The target is a bacterial DUF2829 domain-containing protein, possibly a single domain of it. The modelled binding site spans several strands, their neighbouring loops and part of a helix, mixing aromatic and aliphatic side chains with charged ones.

The target sequence is: MKFGEAVDLLNDGYKITRSGWNGKRMFLYLIKGSELAKGLKYGYGEYRGEPVFDNFIVMKTANNKIVPWLASQTDMLAEDWEIIK

The binder is a 66-residue minibinder that starts as: QPSPQAEMIRKINAAFEEFLRENGAAAWASVQAEAGEDDGDEADRKRLLRKIKEFLDKYLRKKFGQ

Co-folded model of the target and the binder:
Amino acid sequence: MKFGEAVDLLNDGYKITRSGWNGKRMFLYLIKGSELAKGLKYGYGEYRGEPVFDNFIVMKTANNKIVPWLASQTDMLAEDWEIIK
Amino acid sequence: QPSPQAEMIRKINAAFEEFLRENGAAAWASVQAEAGEDDGDEADRKRLLRKIKEFLDKYLRKKFGQ
């Protein structure tokens, strides 16, 4: 699939990969900032109230880390995006 | 000029990115340790979110002195 469709599926909570990534070892998730903020109501230093997070796309890397992910031009132009099951 | 609230929101989001870089392996290992067979994508996503929250709360308290 194209990248735009992959982003829609990320927003729906699917794990997304590329055929060239050996999908079982690398994938993307979208973490919704509103869901991340739930239950984090304590103040953090001078910050009081529920924290506000942006939405984040993260990657599970081949070496088993969860890291922030930034799309390259190559990623955005790729057509080998697919859902992991 | 950014408001004090907007600046703090920026700091919290930057701290979350730093947290992922420093703790992403531990967070993922914790998800895998609790994974059941054939849990499906929704359960897996919720488990990851829960573990991130647990580690992140501790991280933010340490970073911001709470």

All structures and binding effects here come from computation, not from measurement. Each design is made from the current lead, the best variant so far, and compared with it. At first that is the starting sequence, which has no reliable modelled position on the target, so its contacts are unknown.

Q: Is the variant with N to L at position 13, in the binder's first helix, predicted to bind worse than the current lead?

A: Yes, worse. A hydrophobic side chain replaces a polar amide, but neither version docks reliably, so no contact explains the loss.

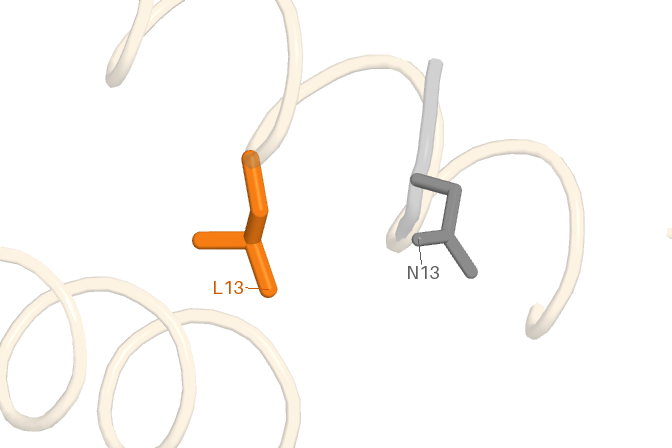
N to L at position 13, with the old binder overlaid on the new pose, the old side chain gray and the new one orange; target residues, blue in close-ups, are too distant to appear here. Only one of the repeated predictions is pictured each time, with dashes for its possible hydrogen bonds; only those that persist from model to model count as bonds in the text.

Q: Does N to L at position 13 together with A to Q at position 25, further along that helix, reduce predicted affinity?

A: Yes, affinity seems to decrease. The longer, polar side chain at position 25 does not rescue the leucine variant, and the binder's placement stays uncertain.

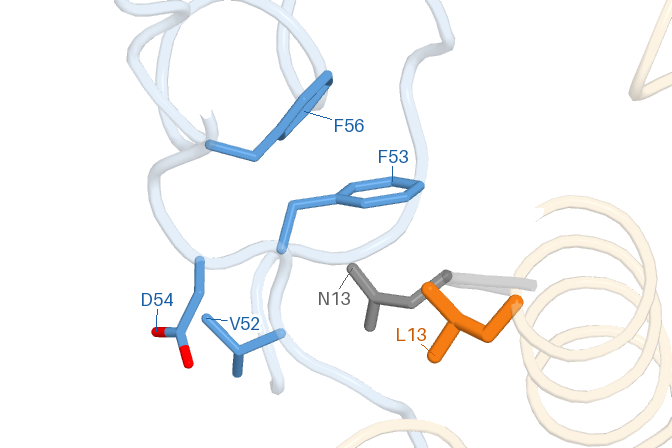
N to L at position 13, with target V52, F53, D54 and F56.

Q: Does L to F at position 20, in the first helix, bring about stronger predicted binding?

A: No, modelled binding weakens. An aromatic ring is bulkier than leucine, but without a trustworthy pose, crowding is only a guess.

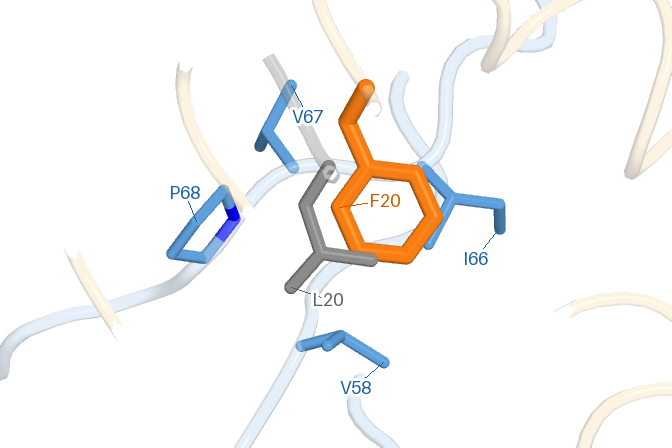
L to F at position 20, with target V58, I66, V67 and P68.

Q: What is the verdict on F to L at position 16 with R to T at position 45, one in each helix: a help, a hindrance, or neither?

A: A predicted hindrance. The binder gives up a ring and a positive charge together, and there are no dependable contacts to say which matters.

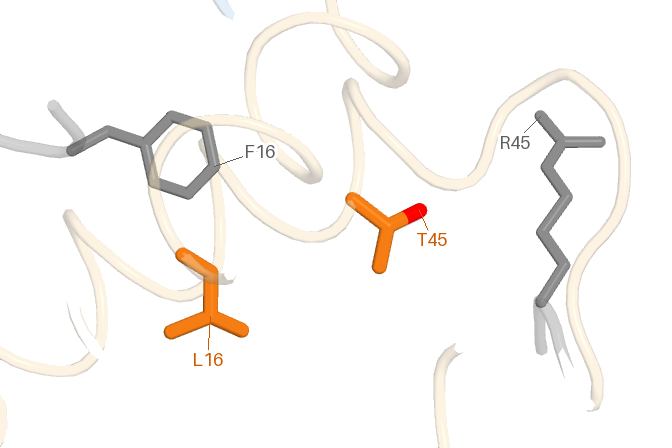
F to L at position 16 and R to T at position 45, with the old binder overlaid on the new pose and no target residue in range.

Q: Is the variant with L to M at position 20 expected to bind worse than the current lead?

A: Yes, worse, and it still has no settled pose. Neither flexible methionine nor aromatic phenylalanine matches leucine, which suggests that hydrophobicity alone is not enough here.

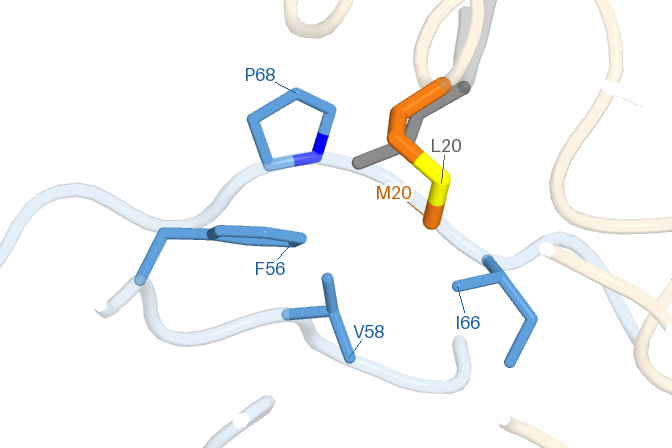
L to M at position 20, with target F56, V58, I66 and P68.

Q: Does K to T at position 53, in the second helix, reduce predicted affinity?

A: Yes, it seems to fall. Threonine is shorter, uncharged and less suited to a helix, but the docking is too uncertain to choose among these explanations.

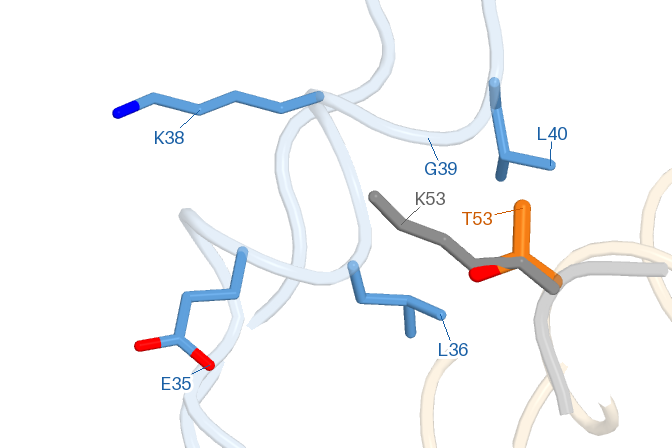
K to T at position 53, with target E35, L36, K38, G39 and L40.

Q: Does N to K at position 13 give stronger predicted binding than the current lead?

A: No, computed binding weakens. Like leucine, the long, charged lysine falls short of asparagine, with no reliable structure to show why.

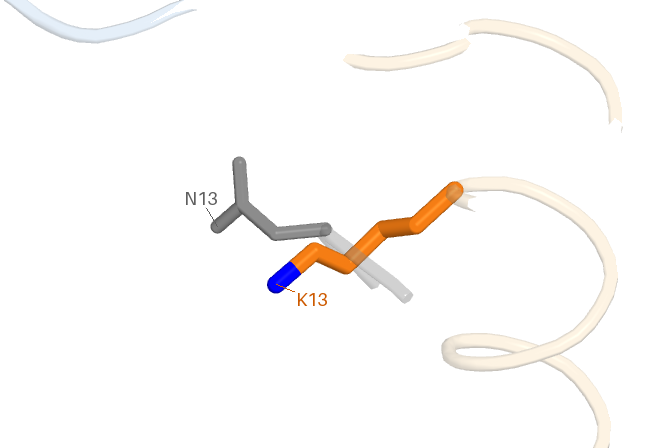
N to K at position 13, with the old binder overlaid on the new pose and no target residue near enough to draw.

Q: Is Q to N at position 66, the binder's C-terminal residue, a help, a hindrance, or neither?

A: Neither, really: predicted binding is about the same. The shorter amide only grazes target Y42, G43 and R48, so it probably contributes little. The starting sequence remains the current lead.

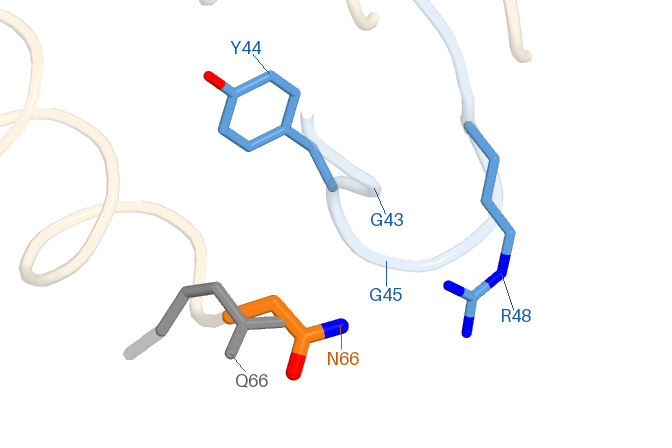
Q to N at position 66, with target G43, Y44, G45 and R48.

Q: Is the variant with D to V at position 41 and D to E at position 44, both in the second helix, predicted to bind worse?

A: No, it is far better, and it becomes the current lead, now with a well-defined pose. Binder V41 rests against target K15, Y29 and K85. Binder E44 forms a salt bridge with target K15, and both hydrogen-bonds to and packs against target Y29. Valine plausibly suits the tyrosine ring and the lysines' hydrocarbon stems, while glutamate reaches one carbon further than aspartate. The mutations arrive together, so neither can take sole credit.

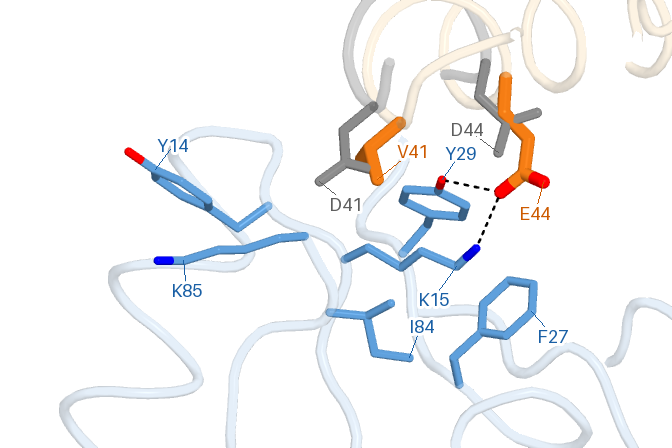
D to V at position 41 and D to E at position 44, with target Y14, K15, F27, Y29, I84 and K85.

Q: Binder R45 lies against target G13 and Y29. Does R to T at position 45 reduce predicted affinity?

A: Yes, it seems to drop sharply, and the pose becomes uncertain. Arginine's long side chain may cover this patch in a way that short, branched threonine cannot.

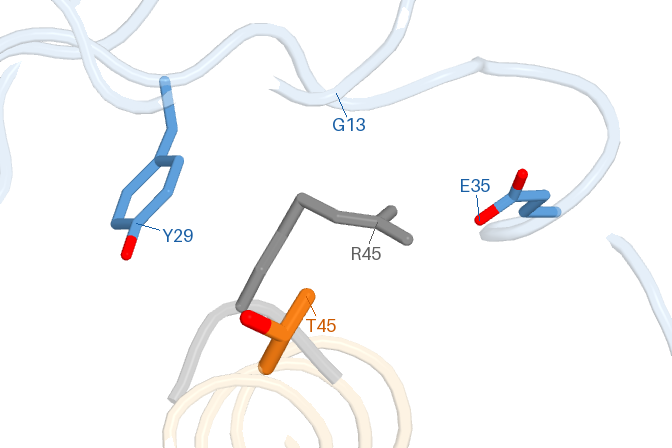
R to T at position 45, overlaid on the earlier pose, with target G13, Y29 and E35.

Q: Binder V41 touches target K15, Y29 and K85, and binder L49 touches target E35 and L36. Does V to D at position 41 with L to T at position 49 strengthen binding?

A: No, predicted binding weakens greatly. Binder D41 makes a salt bridge with target K15 and a backbone hydrogen bond to Y29, while T49 keeps leucine's partners. Binder L48 and I52 gain contacts with target I31 and L36, but in the first helix I12 loses target P51, and N13 loses its packing with F53 and its bond to the D54 backbone. The new contacts apparently cannot repay these losses and the removal of two hydrophobic side chains, though the blame cannot be divided.

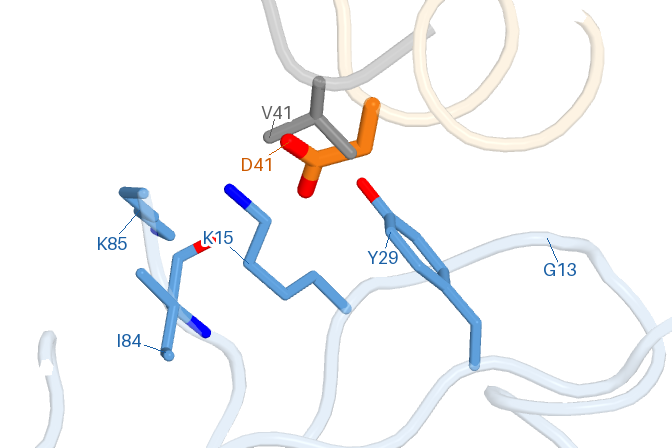
V to D at position 41, with target G13, K15, Y29, I84 and K85.

Q: Binder A25 just brushes target N64, K65 and I66. What is the verdict on A to I at position 25: help, hindrance, or neither?

A: A large predicted hindrance, leaving no dependable pose. Light contact need not mean spare room, and alanine may be what lets the helix lie close to this target strand.

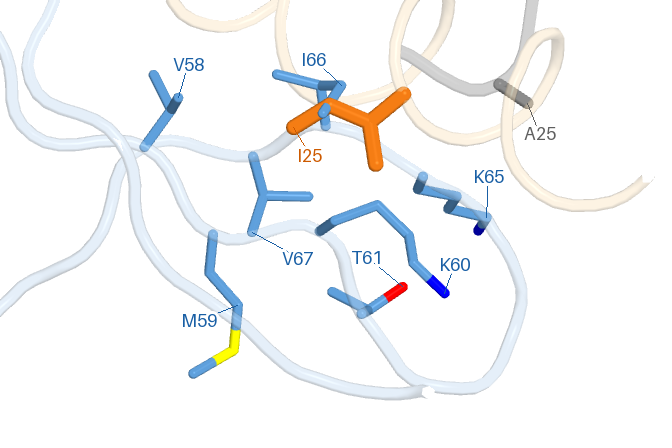
A to I at position 25, overlaid on the earlier pose, with target residues including V58, K60, K65 and I66.

Q: Binder N13 hydrogen-bonds to the backbone of target V52 and D54 and nestles against F53 and D54. Is the variant with N to M at position 13 predicted to bind worse?

A: Yes, far worse, and it no longer docks convincingly. Methionine has no amide to pair with the target's backbone, which is the likely cost.

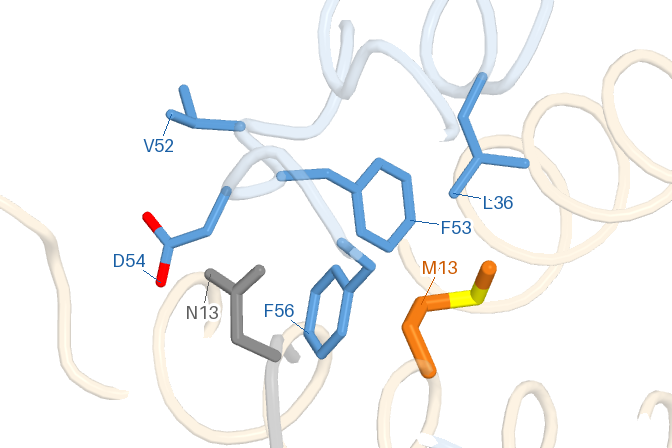
N to M at position 13, overlaid on the earlier pose, with target L36, V52, F53, D54 and F56.

Q: Does N to Y at position 13, replacing that same backbone-bonding asparagine, reduce predicted affinity?

A: Yes, it seems to fall steeply, and the placement is again unreliable. Tyrosine can hydrogen-bond, but its hydroxyl sits beyond a large ring. Taken with leucine, methionine and lysine, this suggests that the position needs both polarity and a short reach.

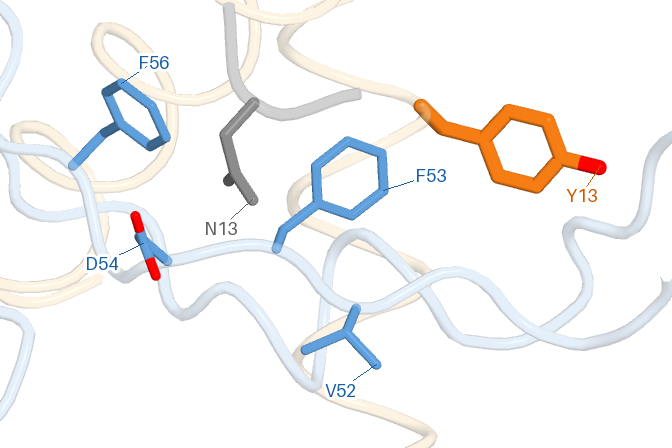
N to Y at position 13, overlaid on the earlier pose, with target V52, F53, D54 and F56.

Q: Binder F16 sits among target L36, F53 and F56. Does F to L at position 16 bring about stronger binding?

A: No, predicted binding is much weaker, with no clear pose. Leucine is still hydrophobic, so its shape may fit this patch poorly, but there are no contacts to confirm that.

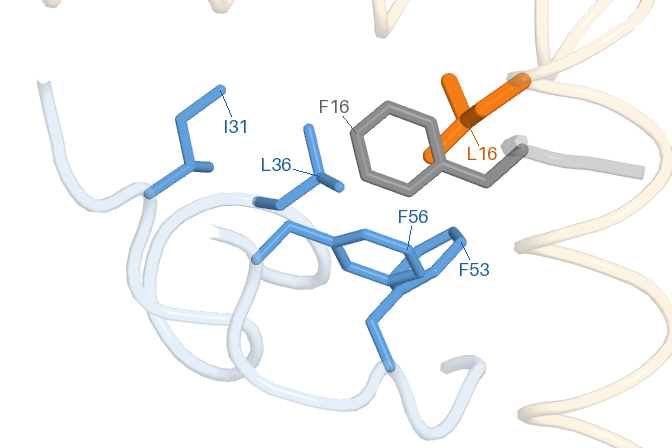
F to L at position 16, overlaid on the earlier pose, with target I31, L36, F53 and F56.

Q: Binder R45 meets target G13 and Y29, and binder L49 meets target E35 and L36. Is R to T at position 45 with L to T at position 49 a help, a hindrance, or neither?

A: A major hindrance in the prediction. Both threonines hydrogen-bond to target Y29, with T45 making a backbone bond and also packing against it. However, binder V41 loses its packing with Y29, E44 loses its hydrogen bond to it, and F16 parts from target F53. The new polar contacts seem a poor trade for the packing of longer side chains.

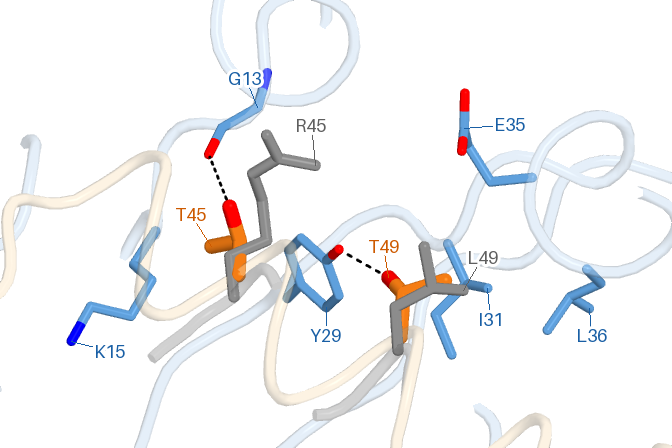
R to T at position 45 and L to T at position 49, with target G13, K15, Y29, I31, E35 and L36.

Q: Binder E17, in the first helix, leans on target F56. Is the variant with E to P at position 17 predicted to bind worse than the current lead?

A: No, it is better, and it takes over as the current lead. P17 packs against target P68. Binder M8, L20 and I52 gain contacts with target Y42, V67 and I31 respectively, while I12 loses target P51 and F16 loses F53. Proline usually disrupts helices, but here its compact, nonpolar ring may suit the hydrophobic surface better than a charge does, and it may adjust how the helix sits.

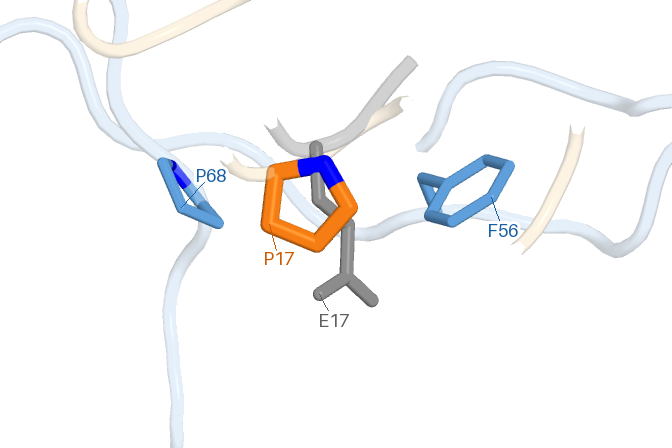
E to P at position 17, with target F56 and P68.

Q: Binder F16 now touches target L36 and F56. Does F to I at position 16 reduce predicted affinity?

A: No, affinity seems to increase, and this design becomes the current lead. I16 contacts target F53 and F56. Binder L20, K53 and L60 pick up target F56, L40 and F53 respectively, while M8 and I12 let go of target Y42. Isoleucine branches closer to the backbone than leucine, which may let both helices settle better. Leucine was tested without P17, however, so shape may not be the whole difference.

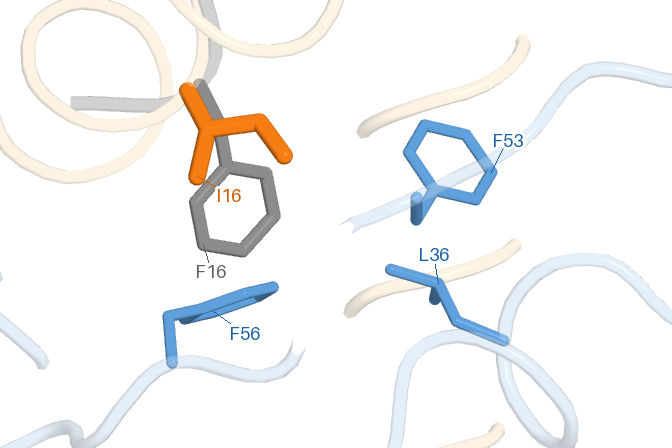
F to I at position 16, with target L36, F53 and F56.

Q: Binder L49, in the second helix, rests on target E35 and L36. Does L to P at position 49 bring about stronger binding?

A: No, predicted binding weakens severely and the binder cannot be placed reliably. Proline probably sacrifices leucine's packing and distorts the helix, so the current lead keeps L49.

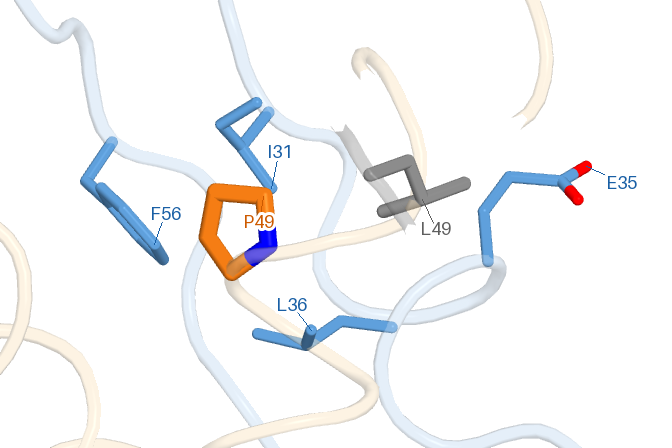
L to P at position 49, overlaid on the earlier pose, with target I31, E35, L36 and F56.

The best design overall carries F to I at position 16, E to P at position 17, D to V at position 41 and D to E at position 44. It is predicted to bind far better than the start, with a confidently modelled interface.

Its sequence is: QPSPQAEMIRKINAAIPEFLRENGAAAWASVQAEAGEDDGVEAERKRLLRKIKEFLDKYLRKKFGQ

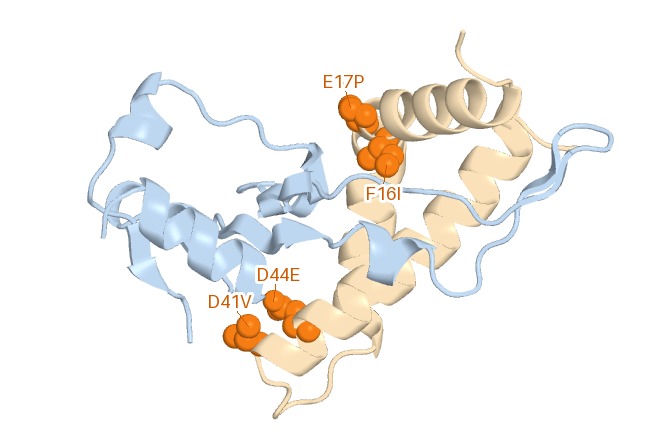
The final complex, with the target pale blue, the binder pale orange and the side chains that differ from the start as orange spheres.

For this target, the predictions favor two helices that combine hydrophobic packing with a few well-placed polar groups. On the binder's first helix, they favor a short amide at position 13 to bond with the backbone of target V52 and D54, isoleucine at 16 against target F53 and F56, and proline at 17 against target P68. Leucine is preferred at 20, where it meets target F56, V58, V67 and P68, and small alanine at 25. Binder W28 also covers target F27, K60, N64 and I66, though no mutation tests it.

On the second helix, they favor valine at 41 paired with glutamate at 44 around target K15 and Y29, a long arginine at 45, and leucine at 49 against target E35 and L36. Lysine is preferred at 53, where it reaches the backbone of target E35 and K38. They argue against long or hydrophobic replacements at 13, leucine at 16 (at least alongside E17), phenylalanine or methionine at 20, bulk at 25, threonine at 45 or 53, and proline at 49. Trading the hydrophobic pair at 41 and 49 for short polar residues is also disfavored, even when it adds a salt bridge.